Biochemist: The target is translation initiation factor 5A from Methanosarcina acetivorans, with the sequence: MKQQVEVKDLKEGKYVIIDDEACVIKSISKSKPGKHGAAKARVEAIGLFDNQKRSYIGSVANKIYVPIVERKSAQVISITGDIAQLMDMGDFSTFEIVIPDEYKDKVKEGEEVSYITALGKIKLDIRT

The starting minibinder is: SDEEAEYFRRRLRRVLEEFKERGGRGPREALDAIIEIAEEARRAGRLDLYEDVREVLRRIFEAR

Structural biologist: All the structures and outcomes here are computed predictions, not measurements.

Biochemist: How does A38P+L47F compare with the starting design, our template?

Structural biologist: It ranks far lower. In the template, binder Ala38 in helix 2 rests against target Met87 and Phe92, and loop residue Leu47 against target Asp91 and Phe92. The mutant cannot be placed reliably. Proline may disrupt the helix, but this pair doesn't separate the two effects.

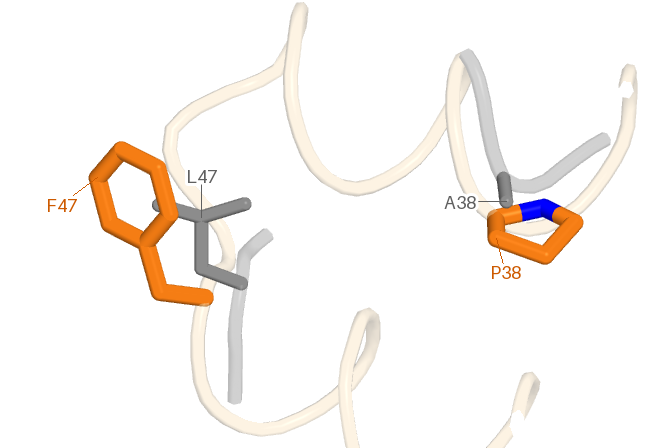
A38P+L47F, with the old binder overlaid on the new pose, old side chains gray and new ones orange; target residues, otherwise blue, are too distant to draw. Each close-up shows one of several predicted models, with close polar atoms joined by dashes; only those that persist from model to model count as bonds in the text.

Biochemist: What about R46L+L47K, both in that loop?

Structural biologist: Computed binding goes down sharply. Binder Arg46 only grazes target Phe92, whereas Leu47 leans on it, and the mutant has no dependable placement. Lysine may be a poor partner for that ring, though losing the arginine could also matter.

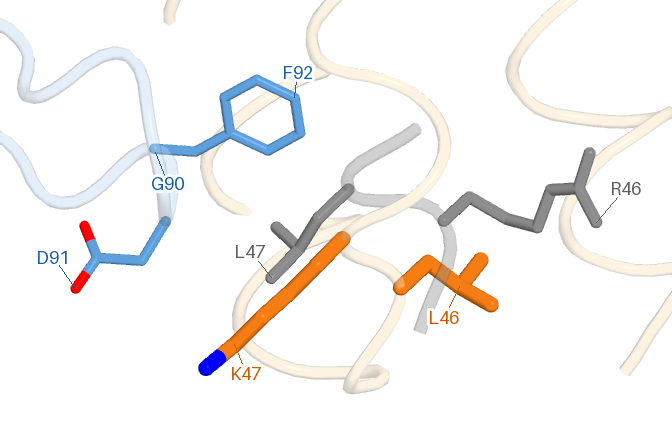
R46L+L47K, with target Gly90, Asp91 and Phe92.

Biochemist: And F61T, in helix 3?

Structural biologist: The calculation strongly disfavors it. Binder Phe61 lies across target Gln75, Ile77, Glu109 and Gly110, and this change alone leaves the docking uncertain. Threonine is probably too small and polar to cover that patch.

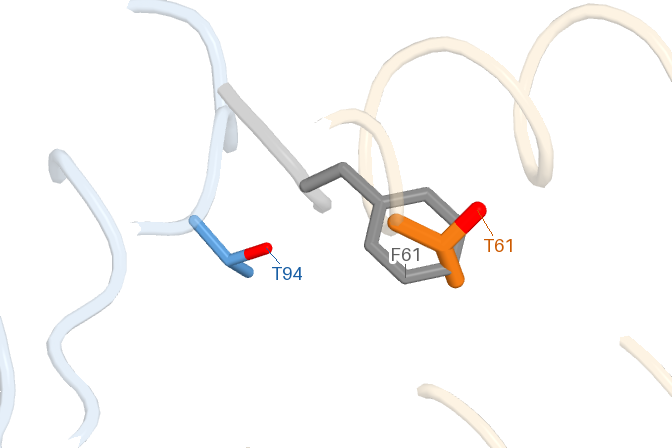
F61T, with target Thr94 and the old binder overlaid on the new pose.

Biochemist: What does I35F+A38L do in helix 2?

Structural biologist: It ranks lower. Binder Ile35 touches target Met87 and Thr94; Phe35 keeps Met87 and trades Thr94 for Ile77, while Leu38 retains alanine's partners. Helix 3 gains contacts, but binder Arg28 loses its hydrogen bonds to target Ser78 and Gln85, and binder Leu31 leaves target Ile77. The added bulk may lift the start of helix 2.

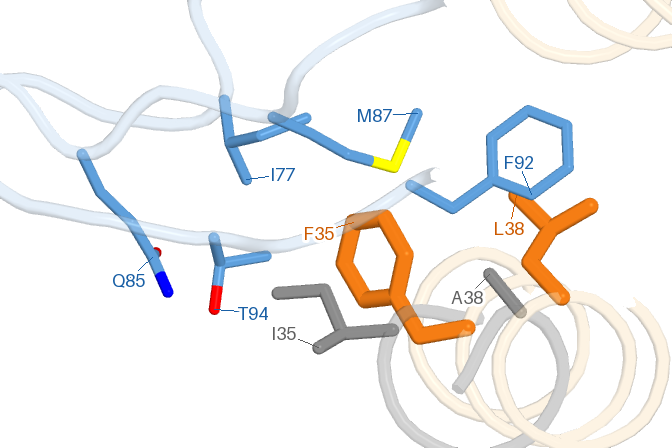
I35F+A38L, with target Ile77, Gln85, Met87, Phe92 and Thr94.

Biochemist: How does L31V+V53L fare?

Structural biologist: It ranks far below the template. Binder Leu31 normally meets target Ile77, and binder Val53, in helix 3, meets target Met89 and Phe92. The mutant's position is unresolved. Both sites stay hydrophobic, so shape probably matters at one or both.

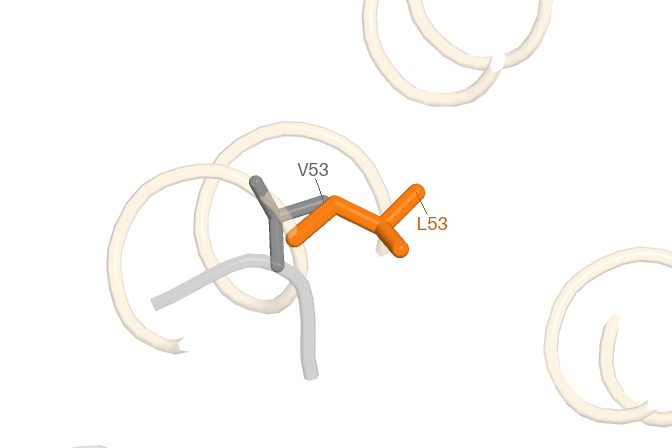
V53L, with the old binder overlaid on the new pose.

Biochemist: What happens with L47G?

Structural biologist: Computed binding goes down. Where leucine presses against target Asp91 and Phe92, glycine only brushes Gly90 and Phe92. Binder Arg42 gains target Ser93, but the contacts from binder Leu31 to target Ile77 and binder Ile35 to target Thr94 disappear. A side chain here seems to help seat the binder.

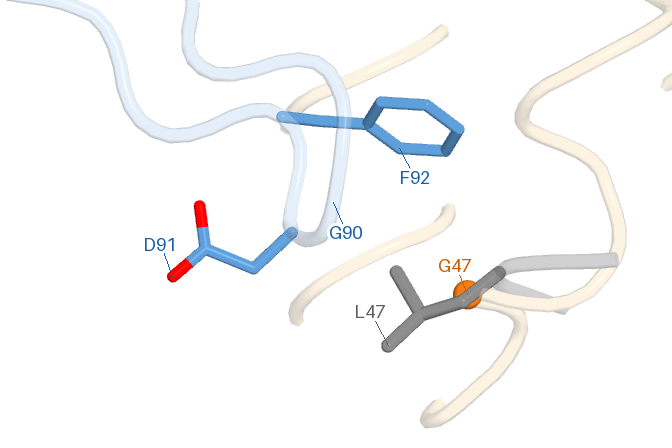
L47G, with target Gly90, Asp91 and Phe92.

Biochemist: And L31K+R42Y, both in helix 2?

Structural biologist: That mutant is heavily disfavored, with no trustworthy complex. Lysine puts a charge where binder Leu31 meets the nonpolar target Ile77. Tyrosine replaces binder Arg42, which hydrogen-bonds to the backbone of target Asp91 and touches Phe92. Either could be costly.

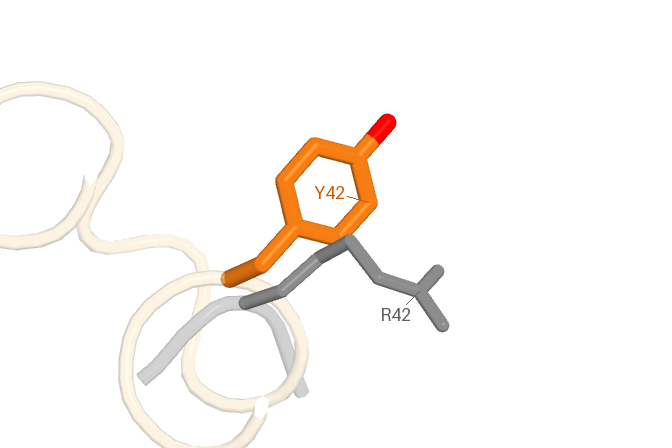
R42Y, with the old binder superimposed on the new pose.

Biochemist: Where does A38Y+Y50L rank?

Structural biologist: Much lower. Binder Ala38 and Tyr50, in helix 3, both adjoin target Phe92 in the template. Tyrosine may crowd position 38, or leucine may cover the ring less well, but the mutant's docking is too uncertain to tell.

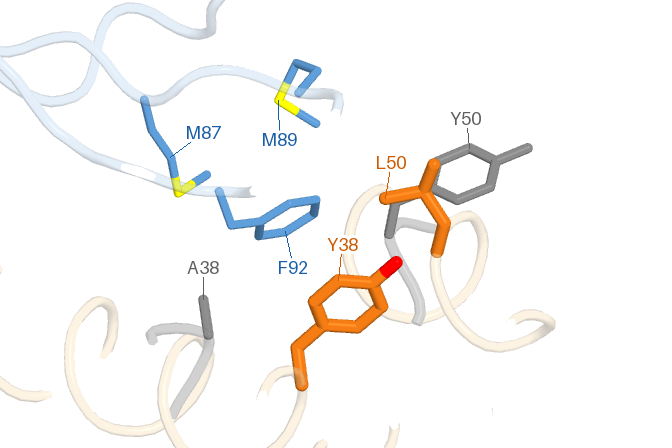
A38Y+Y50L, with target Met87, Met89 and Phe92.

Biochemist: What about L47T+F61L?

Structural biologist: Computed binding falls steeply, and no reliable arrangement emerges. Both binder side chains shrink, one beside target Asp91 and Phe92, the other over the patch around target Ile77. This fits the effects of L47G and F61T, without showing which change matters more.

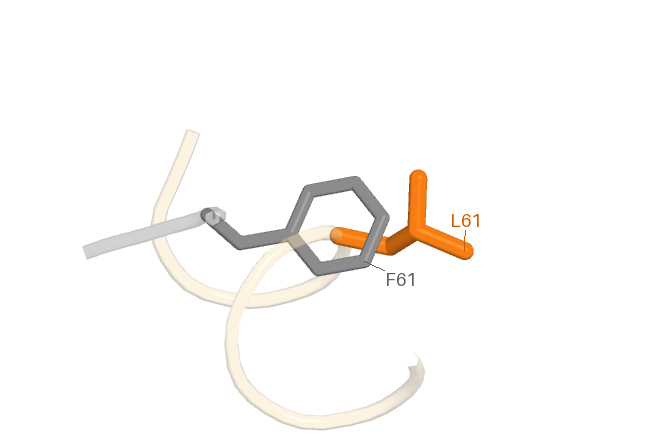
F61L, with the old binder overlaid on the new pose.

Biochemist: How does E18R+L47K do?

Structural biologist: It ranks far lower. Binder Glu18, in helix 1, has no lasting target contact, and the mutant's contacts are unclear. Both mutants containing L47K fare badly, which casts suspicion on lysine beside target Phe92, though neither isolates it.

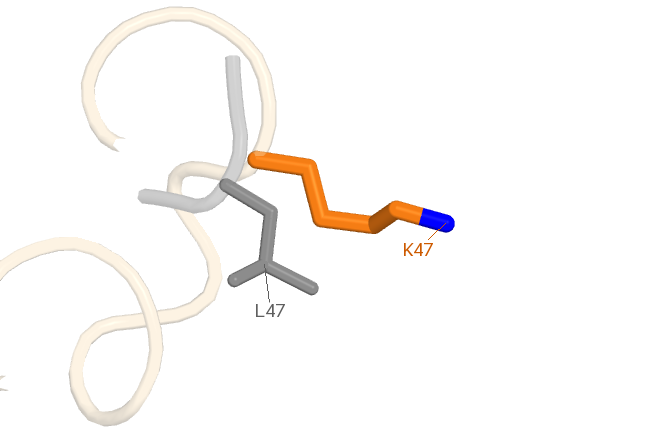
L47K, with the old binder superimposed on the new pose.

Biochemist: And R28G+L47Y?

Structural biologist: The calculation strongly disfavors it and gives no convincing placement. Glycine removes the binder side chain that hydrogen-bonds to target Ser78 and Gln85, and may loosen helix 2. The effect of tyrosine near target Phe92 can't be separated from that.

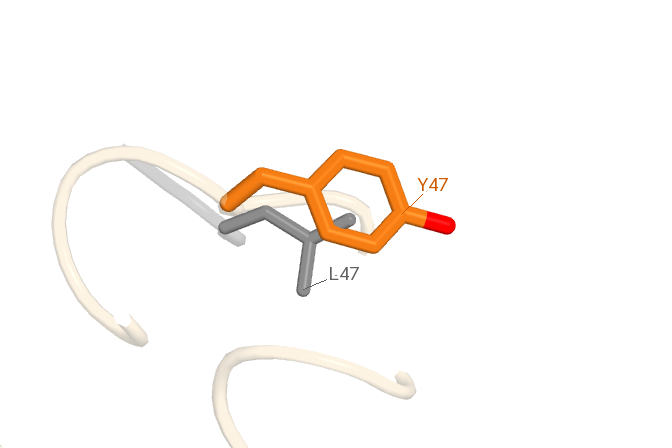
L47Y, with the old binder overlaid on the new pose.

Biochemist: What comes of L31Y+L49I?

Structural biologist: A large drop in computed binding, with the docking left in doubt. Binder Leu49, in the loop, only skims target Phe92, while binder Leu31 sits against target Ile77. Every replacement of Leu31 so far accompanies a large drop, but always alongside another change.

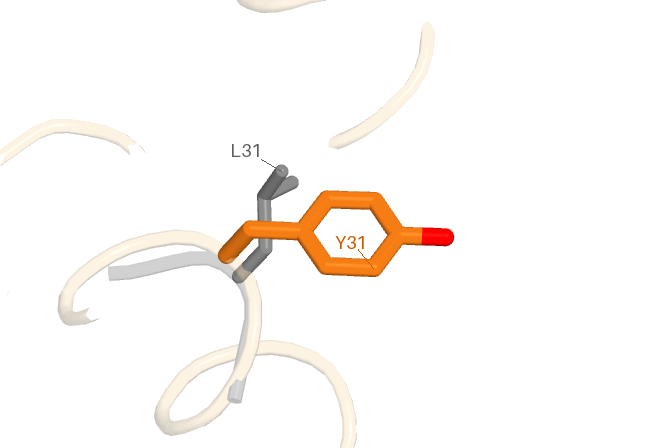
L31Y, with the old binder superimposed on the new pose.

Biochemist: What about L49F?

Structural biologist: It ranks lower. Like leucine, binder Phe49 hardly reaches target Phe92. Binder Arg42 trades packing against target Asp91 for a salt bridge and gains Ser93, and binder Tyr50 hydrogen-bonds to the backbone of target Gly90. However, binder Leu31 and Ile35 lose target Ile77 and Thr94, respectively, which may outweigh those gains.

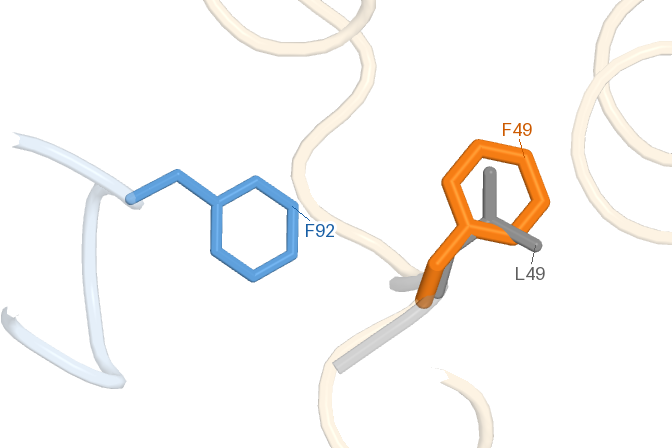
L49F, with target Phe92.

Biochemist: How does P27F+Y50R fare?

Structural biologist: It ranks higher and becomes the template. Binder position 27, in helix 2, makes no persistent target contact before or after. Arg50 keeps tyrosine's contact with target Phe92, lies against Met89, and hydrogen-bonds to the backbones of Met89 and Gly90. Meanwhile, binder Ile35 loses target Met87 and Thr94, and binder Ala38 also loses Met87. Arginine's reach and hydrogen-bond donors plausibly suit this target loop, though replacing the proline may contribute too.

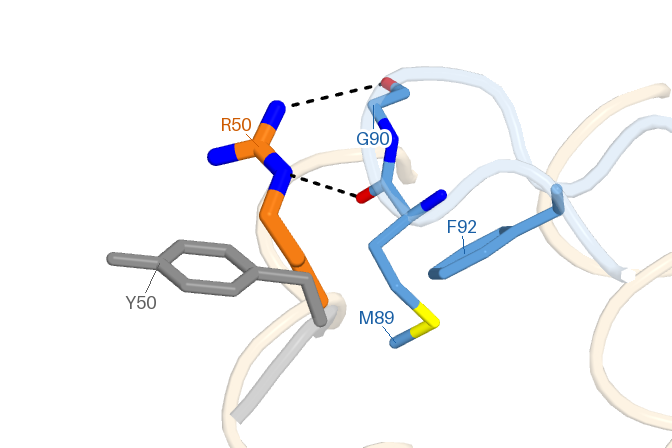
Y50R, with target Met89, Gly90 and Phe92.

Biochemist: What does R28H+R42Y do on that template?

Structural biologist: Computed binding goes down. Binder His28 loses arginine's hydrogen bonds to target Ser78 and Gln85, and binder Tyr42 touches target Asp91 without bonding to its backbone. Binder positions 42, 47 and 50 all lose their packing against target Phe92. New contacts from binder Ile35 and Glu39 apparently don't compensate, suggesting that one or both replaced arginines matter.

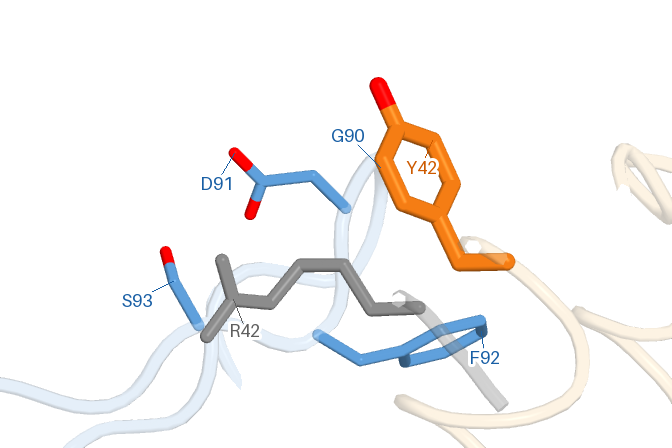
R42Y, with target Gly90, Asp91, Phe92 and Ser93.

Biochemist: And A41M+E62A?

Structural biologist: It is slightly favored, and both changes join the template. Binder Ala41, in helix 2, scarcely reaches target Phe92, whereas the longer, flexible methionine settles against it. Binder position 62, in helix 3, has no regular target contact either way. Methionine is the likelier contributor, but isn't tested alone.

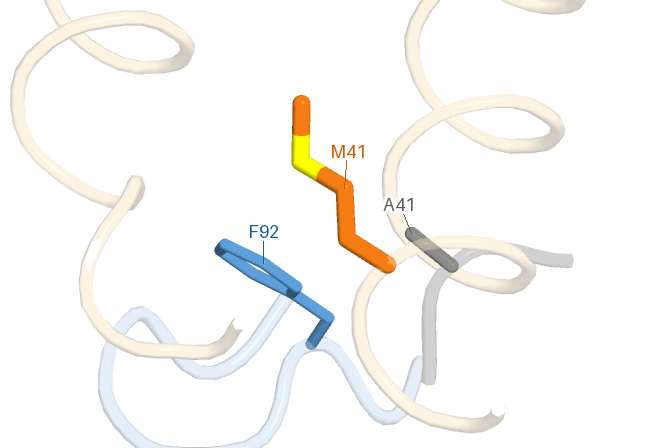
A41M, with target Phe92.

Biochemist: What about L47F by itself?

Structural biologist: It ranks slightly higher and is kept. Binder Phe47 retains leucine's partners, target Asp91 and Phe92, perhaps with a better fit between aromatic rings. Binder Ala38 regains target Met87, and binder Arg42 adds a salt bridge to target Asp91 and contact with Phe92. This points to proline as the trouble in A38P+L47F, although the template differs.

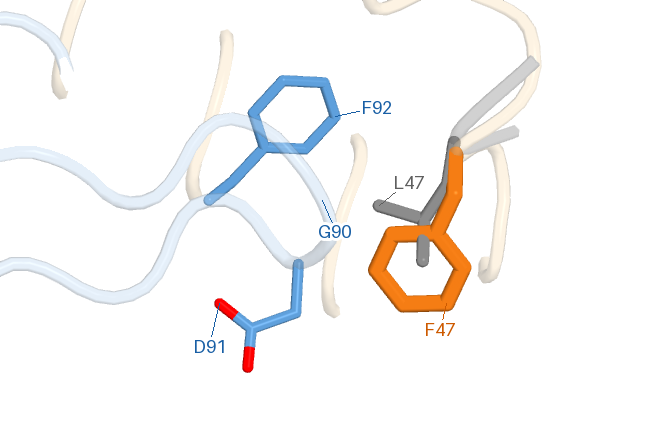
L47F, with target Gly90, Asp91 and Phe92.

Biochemist: Which design is best overall?

Structural biologist: The one carrying P27F+A41M+L47F+Y50R+E62A. It ranks far above the start, and its interface is predicted with moderate confidence. Its sequence is: SDEEAEYFRRRLRRVLEEFKERGGRGFREALDAIIEIAEEMRRAGRFDLREDVREVLRRIFAAR

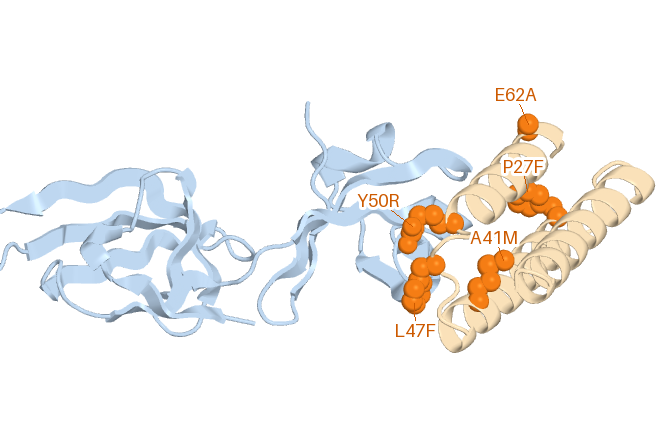
The whole final complex, with the target pale blue, the binder pale orange and side chains that differ from the start as orange spheres.

Biochemist: So what does this target want from a binder?

Structural biologist: The predictions favor surrounding target Phe92 with nonpolar binder side chains: small Ala38, compact Val53, longer Met41 and aromatic Phe47. They also favor arginines at binder positions 42 and 50, which hydrogen-bond to the target backbone from Met89 to Asp91.

A second hydrophobic group, binder Leu31, Ile35, Leu57 and Phe61, covers target Ile77, with the clearest evidence for the large ring at 61. Around these patches, binder Arg28 hydrogen-bonds to target Ser78 and Gln85. Binder Arg54 and Arg64 form salt bridges with target Glu112 and Glu109, though no mutant tests them.

The calculation disfavors glycine at binder position 47, phenylalanine at 49 and threonine at 61. Paired changes also argue, less directly, against lysine at 47, proline or bulk at 38, and replacing Arg28, Leu31 or Arg42.